The target was a YD repeat-containing protein from Thiothrix, possibly a single domain of it: MAISKAVQRGTLIYIYDQNGEAVTSISAPSRLPTDGLKAYNAQSISVQKGALLYNYDKQGRQTGITPMGQQH

The starting binder was an antibody Fv with these heavy (HC) and light (LC) chains: VH: QVQLVQSGAEVKKPGASVKVSCKASGYTFPADTNNWVRQAPGQGLEWMGWILPNNGDTNYAQKVQGRVTMTADTSTSTAYMDLRSLRSDDTAVYYCARLVVIDRDDPVTMIDVWGQGTTVTVSS VL: DIVMTQTPLSLSVTPGQPASISCKSSQSLVDINGFDLLYWYLQKPGQPPQLLIYEASNRASGVPDRFSGSGSGTDFTLKISRVEAEDVGIYYCMQEVDLPYTFGQGTKVEIK

Computed backbone of the complex, before any changes:
């Protein structure tokens, strides 16, 4: 399965497969205007939550966290 | 047509636990969340939390954090809400409700289907 | 938490007359994609809530066209153009833009 798109609506990011079906979602509280979905490709999704960038795989499982201030 | 059917009413003493079930019949989407909302007698609606059945992820309201566990069994299409250390102010009707995304080209989200409610009474 | 404030908290309406309910949020309900994630529910006596309006202005399936929603950002309105006996109950606004999801206090609508 490859991520064909990721779409945020409110507090959830929906992950779509190559058949166009929403196959899972991940939590994405939008407490700040900068919070939320930042990027995705066929294998991963990046979500900003405050000062942290959370990374997820195509099954919606968290794979890492990067402080925004360290890389940006 | 999706229906959410909840387990029956419960009477509990303070300090006990209650586990409410919510079975979906009909079609469910794998990206849906199952939400729990309660309503104390004569009061408004209070969101308690959600579970994503497909991966088990949860988010709980701060007021019940530490006392609630939400689980799901996708093989039976059933979600559960377990509330522990019950107090008299936990007396309420507990609803499960489905948050769904529809329309893949123009996604729309909504809590569209509610269970019938489960009355939990906590008294000494 | 986003505070949702409804006014009035109670309405007594002559049948066939209009009704209007205001919902104000403590923060913008516009999500990252520009949608107002504001919802209206009716809870009839003895029943679970039922969805009336999604994303501020869209009627849910089966909802009569006498119900309409409007507003954006932090100020929203539900209107009933001609109140009928079956419209009796408690109306709630609810937001889905941030956790925890929160409801207004409710507006009780009754026929006088």
């Amino acid at each position: 399965m490859a991520i064909s798109k990721a779409v945020q609506r409110g507090t959830l990011i929906y992950i779509y497969d190559q058949n166009g079906e929403a196959v899972t979602s991940i939590s994405a509280p939008s407490r700040l205007p900068t919070d939320g979905l930042k990027a995705y490709n066929a294998q991963s999704i990046s979500v900003q939550k405050g000062a942290l960038l959370y990374n997820y795989d195509k099954q919606g499982r968290q794979t890492g966290i990067t402080p925004m201030g360290q890389q940006h | 047509q999706v229906q959410l059917v909840q387990s029956g009413a419960e009477v509990k003493k303070p300090g006990a636990s209650v586990k409410v079930s919510c079975k979906a019949s009909g079609y469910t989407f794998p990206a849906d969340t199952n939400n729990w909302v309660r309503q104390a007698p004569g009061q408004g609606l209070e969101w308690m939390g959600w579970i994503l059945p497909n991966n088990g992820d949860t988010n709980y309201a701060q007021k019940v954090q530490g006392r609630v566990t939400m689980t799901a069994d996708t093989s039976t299409s059933t979600a559960y809400m377990d509330l522990r250390s019950l107090r008299s102010d936990d007396t309420a009707v507990y609803y499960c409700a489905r948050l769904v995304v529809i329309d893949r080209d123009d996604p729309v989200t909504m809590i569209d289907v509610w269970g019938q409610g489960t009355t939990v009474t906590v008294s000494s | 938490d986003i505070v949702m404030t409804q006014t009035p908290l109670s309405l007594s309406v002559t049948p066939g007359q209009p009704a209007s309910i205001s919902c104000k949020s403590s923060q913008s309900l516009v999500d990252i994609n520009g949608f107002d994630l504001l919802y209206w529910y009716l809870q009839k006596p003895g029943q679970p809530p039922q969805l009336l309006i999604y994303e501020a202005s869209n009627r849910a399936s089966g909802v009569p066209d006498r119900f309409s929603g409007s507003g954006s950002g932090t100020d929203f309105t539900l209107k009933i153009s001609r109140v009928e006996a079956e419209d009796v109950g408690i109306y709630y606004c609810m937001q889905e833009v941030d956790l925890p999801y929160t409801f207004g206090q409710g507006t009780k609508v009754e026929i006088k």

Residues are numbered sequentially along each chain, rather than by an antibody scheme, and those without an HC or LC prefix belong to the target. All structures and binding effects described here are computed predictions, not experimental findings.

The site consisted of several short strands and their connecting loops. The heavy chain's CDR-H1 and CDR-H2 lay against Ala22 to Ser25 and reached Leu12, while CDR-H3 ran past Lys5, Val7, Arg9 and Tyr14. The light chain covered Gln8 to Thr11. Each mutant was built from and compared with the best design so far, called the parent sequence.

The first mutant, LC I32T, retained the predicted affinity of the parent sequence. In CDR-L1, LC Ile32 had rested against Gln8, whereas the smaller, polar threonine made no lasting contact. That packing apparently contributed little, and the parent sequence was kept.

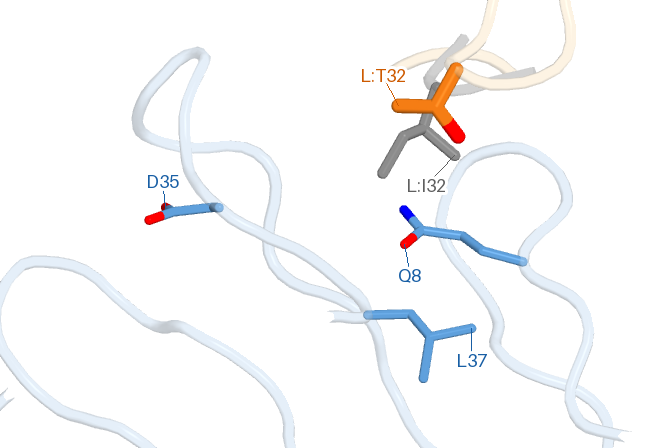
LC I32T near Gln8, Asp35 and Leu37, with the old side chain in gray, the new one in orange and target residues in blue. In every panel, a dashed line is a polar contact in that particular model; the text counts only contacts that most of the models share.

With LC F35L and LC Y101L, the binder was expected to bind less avidly. LC Leu35 still lay against Arg9, as the phenylalanine had. In CDR-L3, however, leucine had no hydroxyl to continue the hydrogen bond from LC Tyr101 to Thr11. That loss was a plausible cause, although the mutations were not separated. Both were discarded.

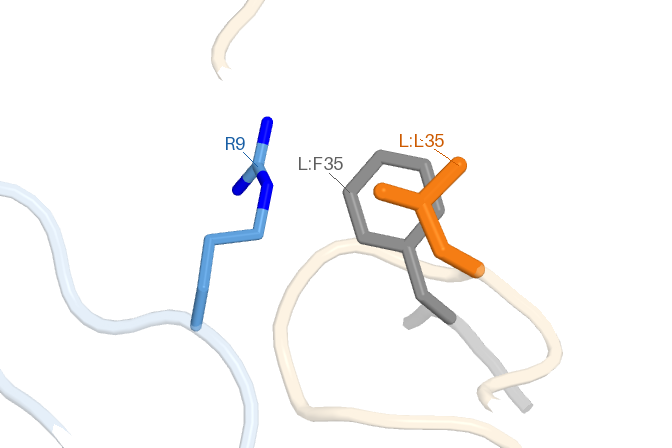
LC F35L beside Arg9.

The modelled grip of the LC N33Y, LC V97W mutant was looser than before. LC Tyr33 packed against Gln8 and Arg9 but gave up the asparagine's hydrogen bond to the Gln8 backbone. LC Trp97 reached Ser30, while LC Ile32 lost Gln8. The added bulk seemed a poor exchange, and neither mutation was kept.

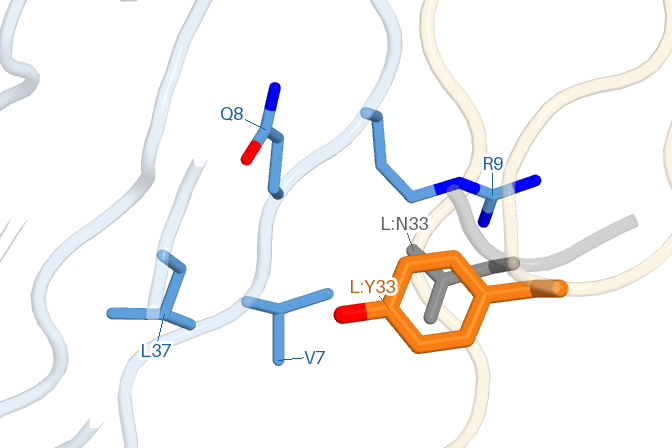
LC N33Y with Val7, Gln8, Arg9 and Leu37.

Combining HC D57Y with HC R104L was predicted to cost affinity. HC Asp57 had made no steady contact, but HC Arg104, in CDR-H3, had touched Gly20 and hydrogen bonded to Lys5 and the Asn19 backbone. The mutant could not be placed reliably on the target, so its contacts offered no explanation. It was set aside.

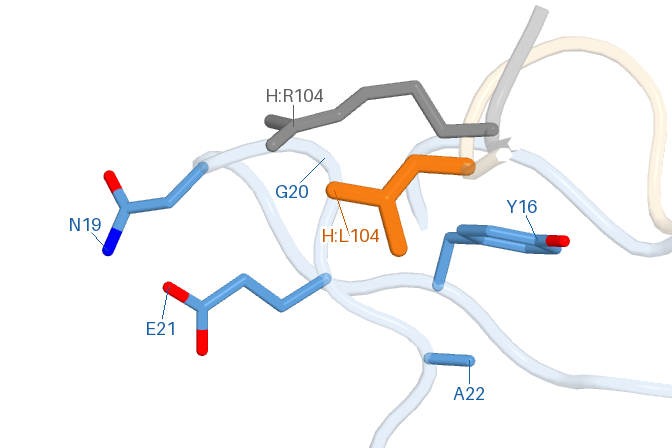
HC R104L with Tyr16, Asn19, Gly20, Glu21 and Ala22.

For HC R104Y alone, predicted affinity improved. Tyrosine surrendered the bond to Asn19, but kept the backbone hydrogen bond to Lys5 and the contact with Gly20, and added packing against Tyr16. An aromatic ring probably suited this neighboring ring better than the flexible, charged arginine did. This mutant became the parent sequence.

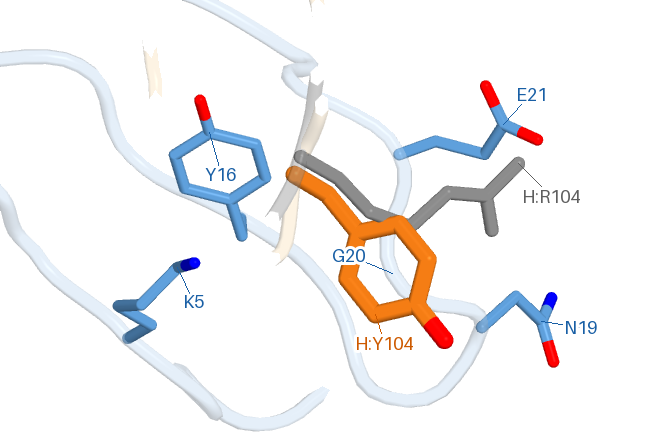
HC R104Y among Lys5, Tyr16, Asn19, Gly20 and Glu21.

With HC P107A, the binder was expected to hold the target less avidly. Alanine still touched Val7 but lost the proline's backbone hydrogen bond to Arg9. New bonds from HC Asn54, HC Asp105 and HC Asp106 did not compensate. Proline restricts the backbone and may have helped position this CDR-H3 loop, so it stayed.

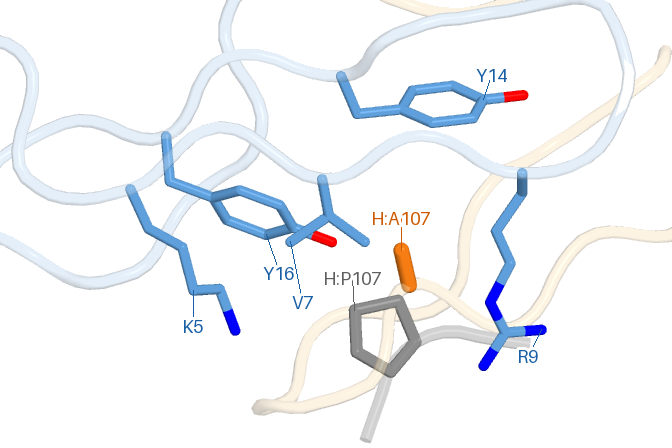
HC P107A with Lys5, Val7, Arg9, Tyr14 and Tyr16.

The predicted grip of the HC Y104T, LC F35Y mutant was no tighter or looser than before. HC Thr104 only grazed Lys5 and left Tyr16 and Gly20, while LC Tyr35 preserved the packing on Arg9. The contacts did not explain why losing the ring cost nothing here. The parent sequence stood.

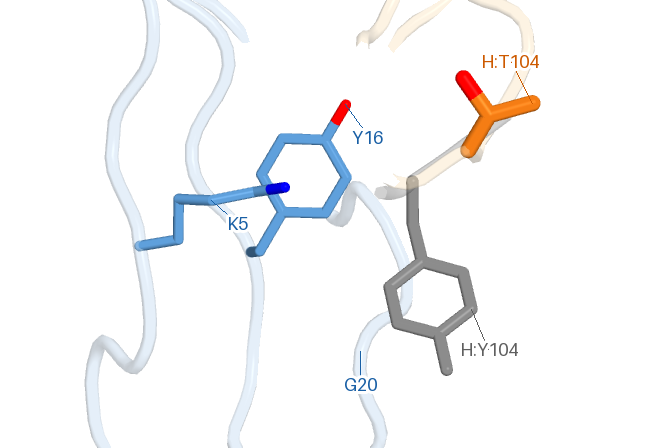
HC Y104T near Lys5, Tyr16 and Gly20.

HC T109I was also predicted to keep the affinity of the parent sequence. Isoleucine, branched like threonine, occupied the same place in CDR-H3 against Arg9 and Tyr14, although LC Tyr101 lost its packing on Thr11. Extra hydrophobicity brought no evident benefit and was not adopted.

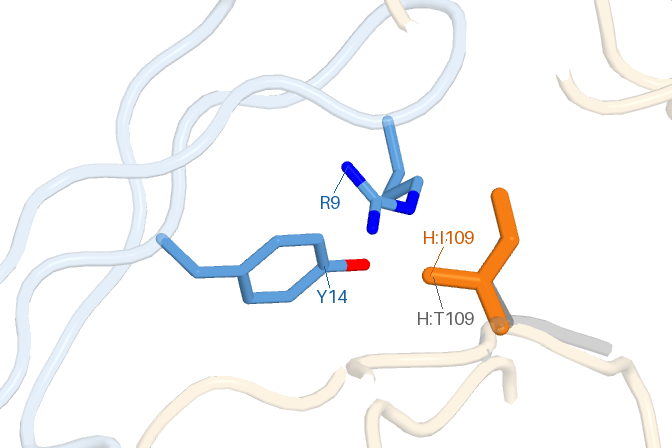
HC T109I beside Arg9 and Tyr14.

Computed affinity improved with HC L99Q and LC D31E. Both original residues had only skimmed the target in the parent's model. HC Gln99 now packed on Leu12, and LC Glu31 lay against Gly10 and hydrogen bonded to its backbone. HC Leu52 also gained Leu12 and Ile26, and HC Thr109 bonded to Tyr14. Longer reach may have helped at either position, and both mutations entered the parent sequence.

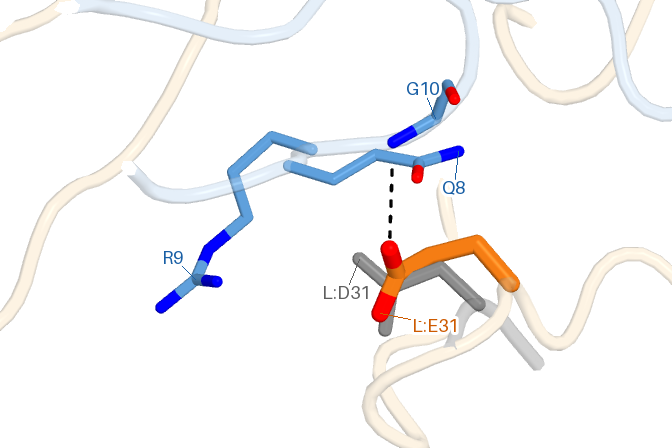
LC D31E with Gln8, Arg9 and Gly10.

With HC N54P and LC E31L, the binder was expected to bind far less avidly. In CDR-H2, proline still touched Thr24 but lost the asparagine's hydrogen bonds to it and to the Val23 backbone. LC Leu31 traded the Gly10 bond for packing on Arg9. Removing polar groups at both sites probably outweighed new salt bridges from LC Glu55 to Arg9 and LC Asp98 to Arg31. The pair was rejected.

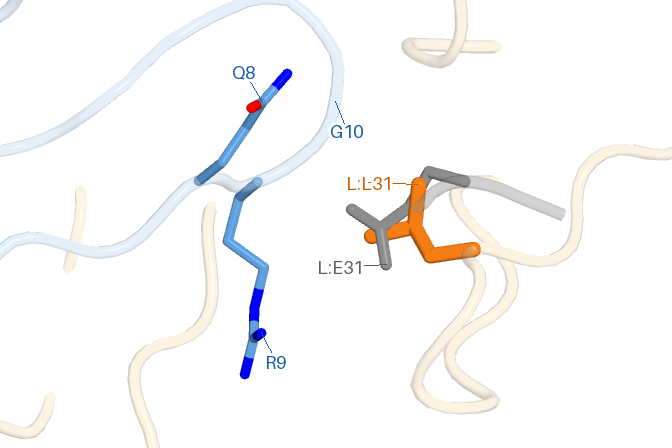
LC E31L with Gln8, Arg9 and Gly10.

The modelled grip of the LC I32L, LC Y101M mutant was looser. Neither new side chain held on to the target, and HC Tyr104 lost a hydrogen bond to Ser4. Since the Gln8 contact had been dispensable in LC I32T, suspicion again fell on removing LC Tyr101 from Thr11. Neither mutation was carried forward.

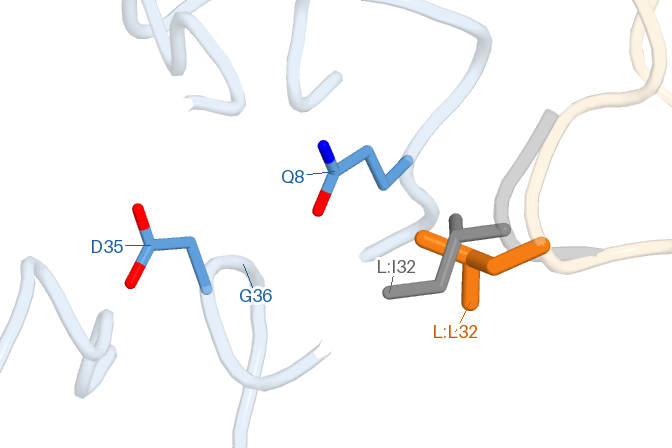
LC I32L near Gln8, Asp35 and Gly36.

The triple mutant HC W50N, HC P107Q, HC T109I was predicted to keep its parent's affinity. Asparagine abandoned the tryptophan's packing on Thr11, Leu12 and Ser27, and HC Ile109 could not hydrogen bond to Tyr14. HC Gln107, however, kept the backbone bond to Arg9 and reached Tyr16. Gains and losses may have cancelled, and the parent sequence remained.

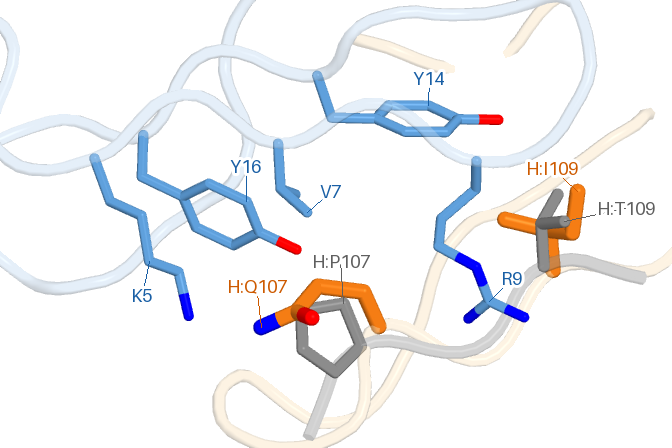
HC P107Q and HC T109I with Lys5, Val7, Arg9, Tyr14 and Tyr16.

For HC F29S with HC L52I, predicted affinity improved. In CDR-H1, serine hydrogen bonded to the Ala22 backbone, where phenylalanine had made no steady contact. HC Ile52 exchanged Leu12 for Ser25 while staying on Ile26 and Ser27. Either the new bond or a better fit along this strand could have been responsible. Both joined the parent sequence.

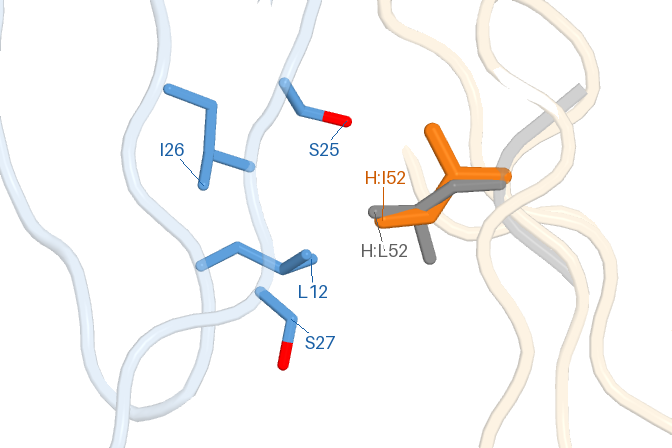
HC L52I with Leu12, Ser25, Ile26 and Ser27.

With HC P107A, HC T109P and LC E31D, the binder was expected to bind much as before. This time HC Ala107 kept the backbone bond to Arg9, which may explain why alanine was tolerated. HC Pro109 packed on Arg9 and Tyr14 without a hydrogen bond, and LC Asp31 exchanged Gly10 for a salt bridge with Arg9. None was adopted.

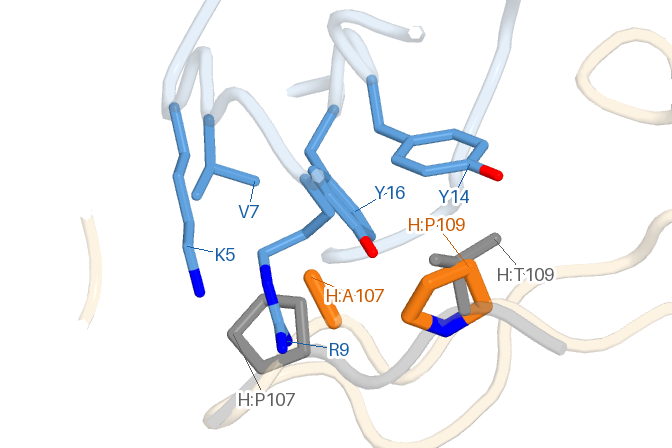
HC P107A and HC T109P with Lys5, Val7, Arg9, Tyr14 and Tyr16.

The computed grip of the HC N54S, HC D103G, HC D105R mutant was tighter. HC Ser54 preserved the hydrogen bond to Thr24. The aspartates had scarcely reached the target, whereas HC Gly103 and HC Arg105 bonded through their backbones to Tyr16 and Lys5, respectively, and HC Tyr104 regained a bond to Ser4. This suggested a better-seated CDR-H3, though no mutation could be credited alone. All three entered the parent sequence.

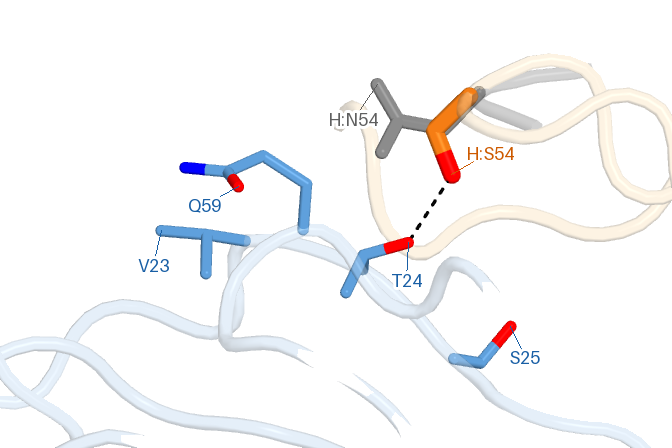
HC N54S near Val23, Thr24, Ser25 and Gln59.

The combination HC Y104M, LC L37I, LC L99K was predicted to lose a great deal of affinity. Methionine kept only Gly20, dropping Ser4, Lys5 and Tyr16, while LC Ile37 remained peripheral. LC Lys99 stayed on Thr11 and bonded to Ser27, but lost Pro29 and a backbone bond to Arg31. Because threonine had once been tolerated at HC 104, methionine could not be assumed to be the sole cause. The mutant was discarded.

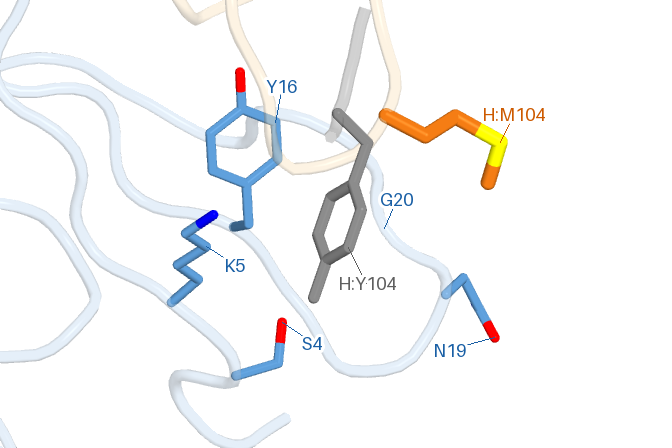
HC Y104M with Ser4, Lys5, Tyr16, Asn19 and Gly20.

Predicted affinity was retained with HC D106S. In this parent, the aspartate only brushed Arg9, and serine made no steady contact. The charge seemed to matter little, and the parent sequence was unchanged.

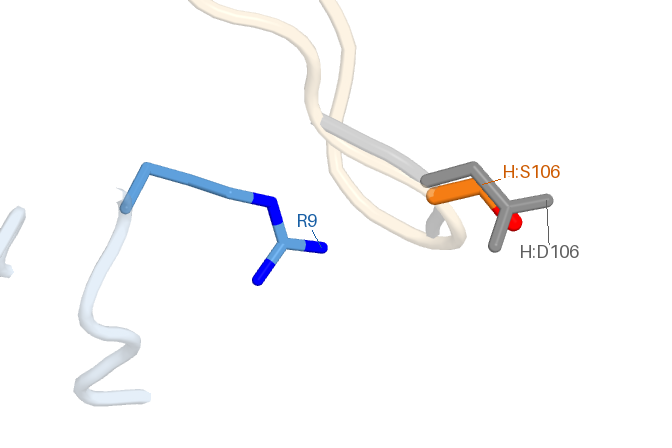
HC D106S near Arg9.

With LC F35D and LC E96N, the binder was expected to bind just as before. LC Asp35 replaced aromatic packing on Arg9 with a salt bridge, and LC Glu31 formed another while losing its packing on Gly10. LC Asn96 remained marginal. Charge pairing apparently served about as well as packing, and neither mutation was kept.

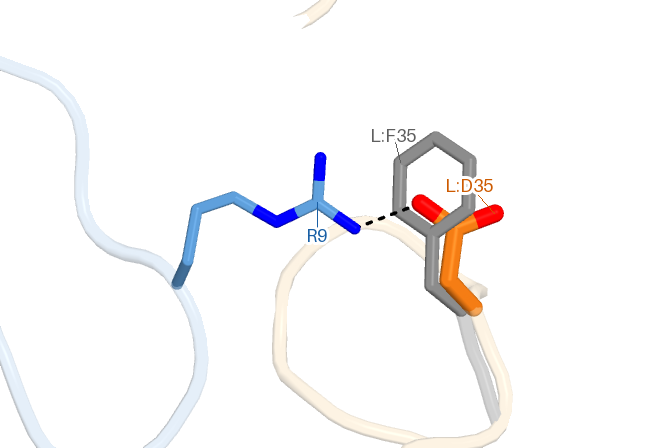
LC F35D beside Arg9.

The best design therefore carried HC F29S, L52I, N54S, L99Q, D103G, R104Y and D105R, together with LC D31E. It had a confidently modelled interface and was predicted to bind far better than the starting Fv: VH: QVQLVQSGAEVKKPGASVKVSCKASGYTSPADTNNWVRQAPGQGLEWMGWIIPSNGDTNYAQKVQGRVTMTADTSTSTAYMDLRSLRSDDTAVYYCARQVVIGYRDPVTMIDVWGQGTTVTVSS VL: DIVMTQTPLSLSVTPGQPASISCKSSQSLVEINGFDLLYWYLQKPGQPPQLLIYEASNRASGVPDRFSGSGSGTDFTLKISRVEAEDVGIYYCMQEVDLPYTFGQGTKVEIK

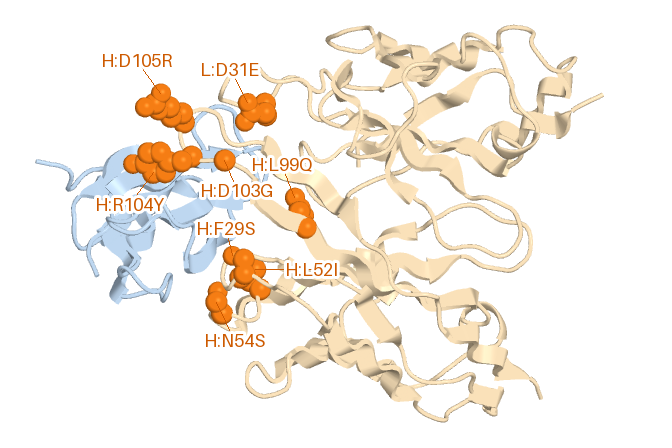
The final complex, with the target in pale blue, the binder in pale orange and side chains that differ from the start as orange spheres.

For this target, the predictions favored a CDR-H3 whose backbone bonded to Lys5, Arg9 and Tyr16. The preferred loop had glycine at HC 103, tyrosine against Tyr16 at HC 104, arginine at HC 105 and proline at HC 107. Along Ala22 to Ser27, they favored small hydrogen-bonding residues at HC 29 and HC 54 and a branched hydrophobic one at HC 52, with HC Gln99 covering nearby Leu12. Around Gln8 to Thr11, they favored an acid at LC 31, asparagine at LC 33 and tyrosine at LC 101, while LC Leu99 bridged Thr11 and Pro29. Several of these preferences rested on combined mutations. LC 32, LC 35, HC 106 and HC 109 were more permissive. The changes to avoid were chiefly those that traded hydrogen bonds for nonpolar contact or bulk at HC 54, LC 31, LC 33 and LC 101, even when new salt bridges appeared elsewhere.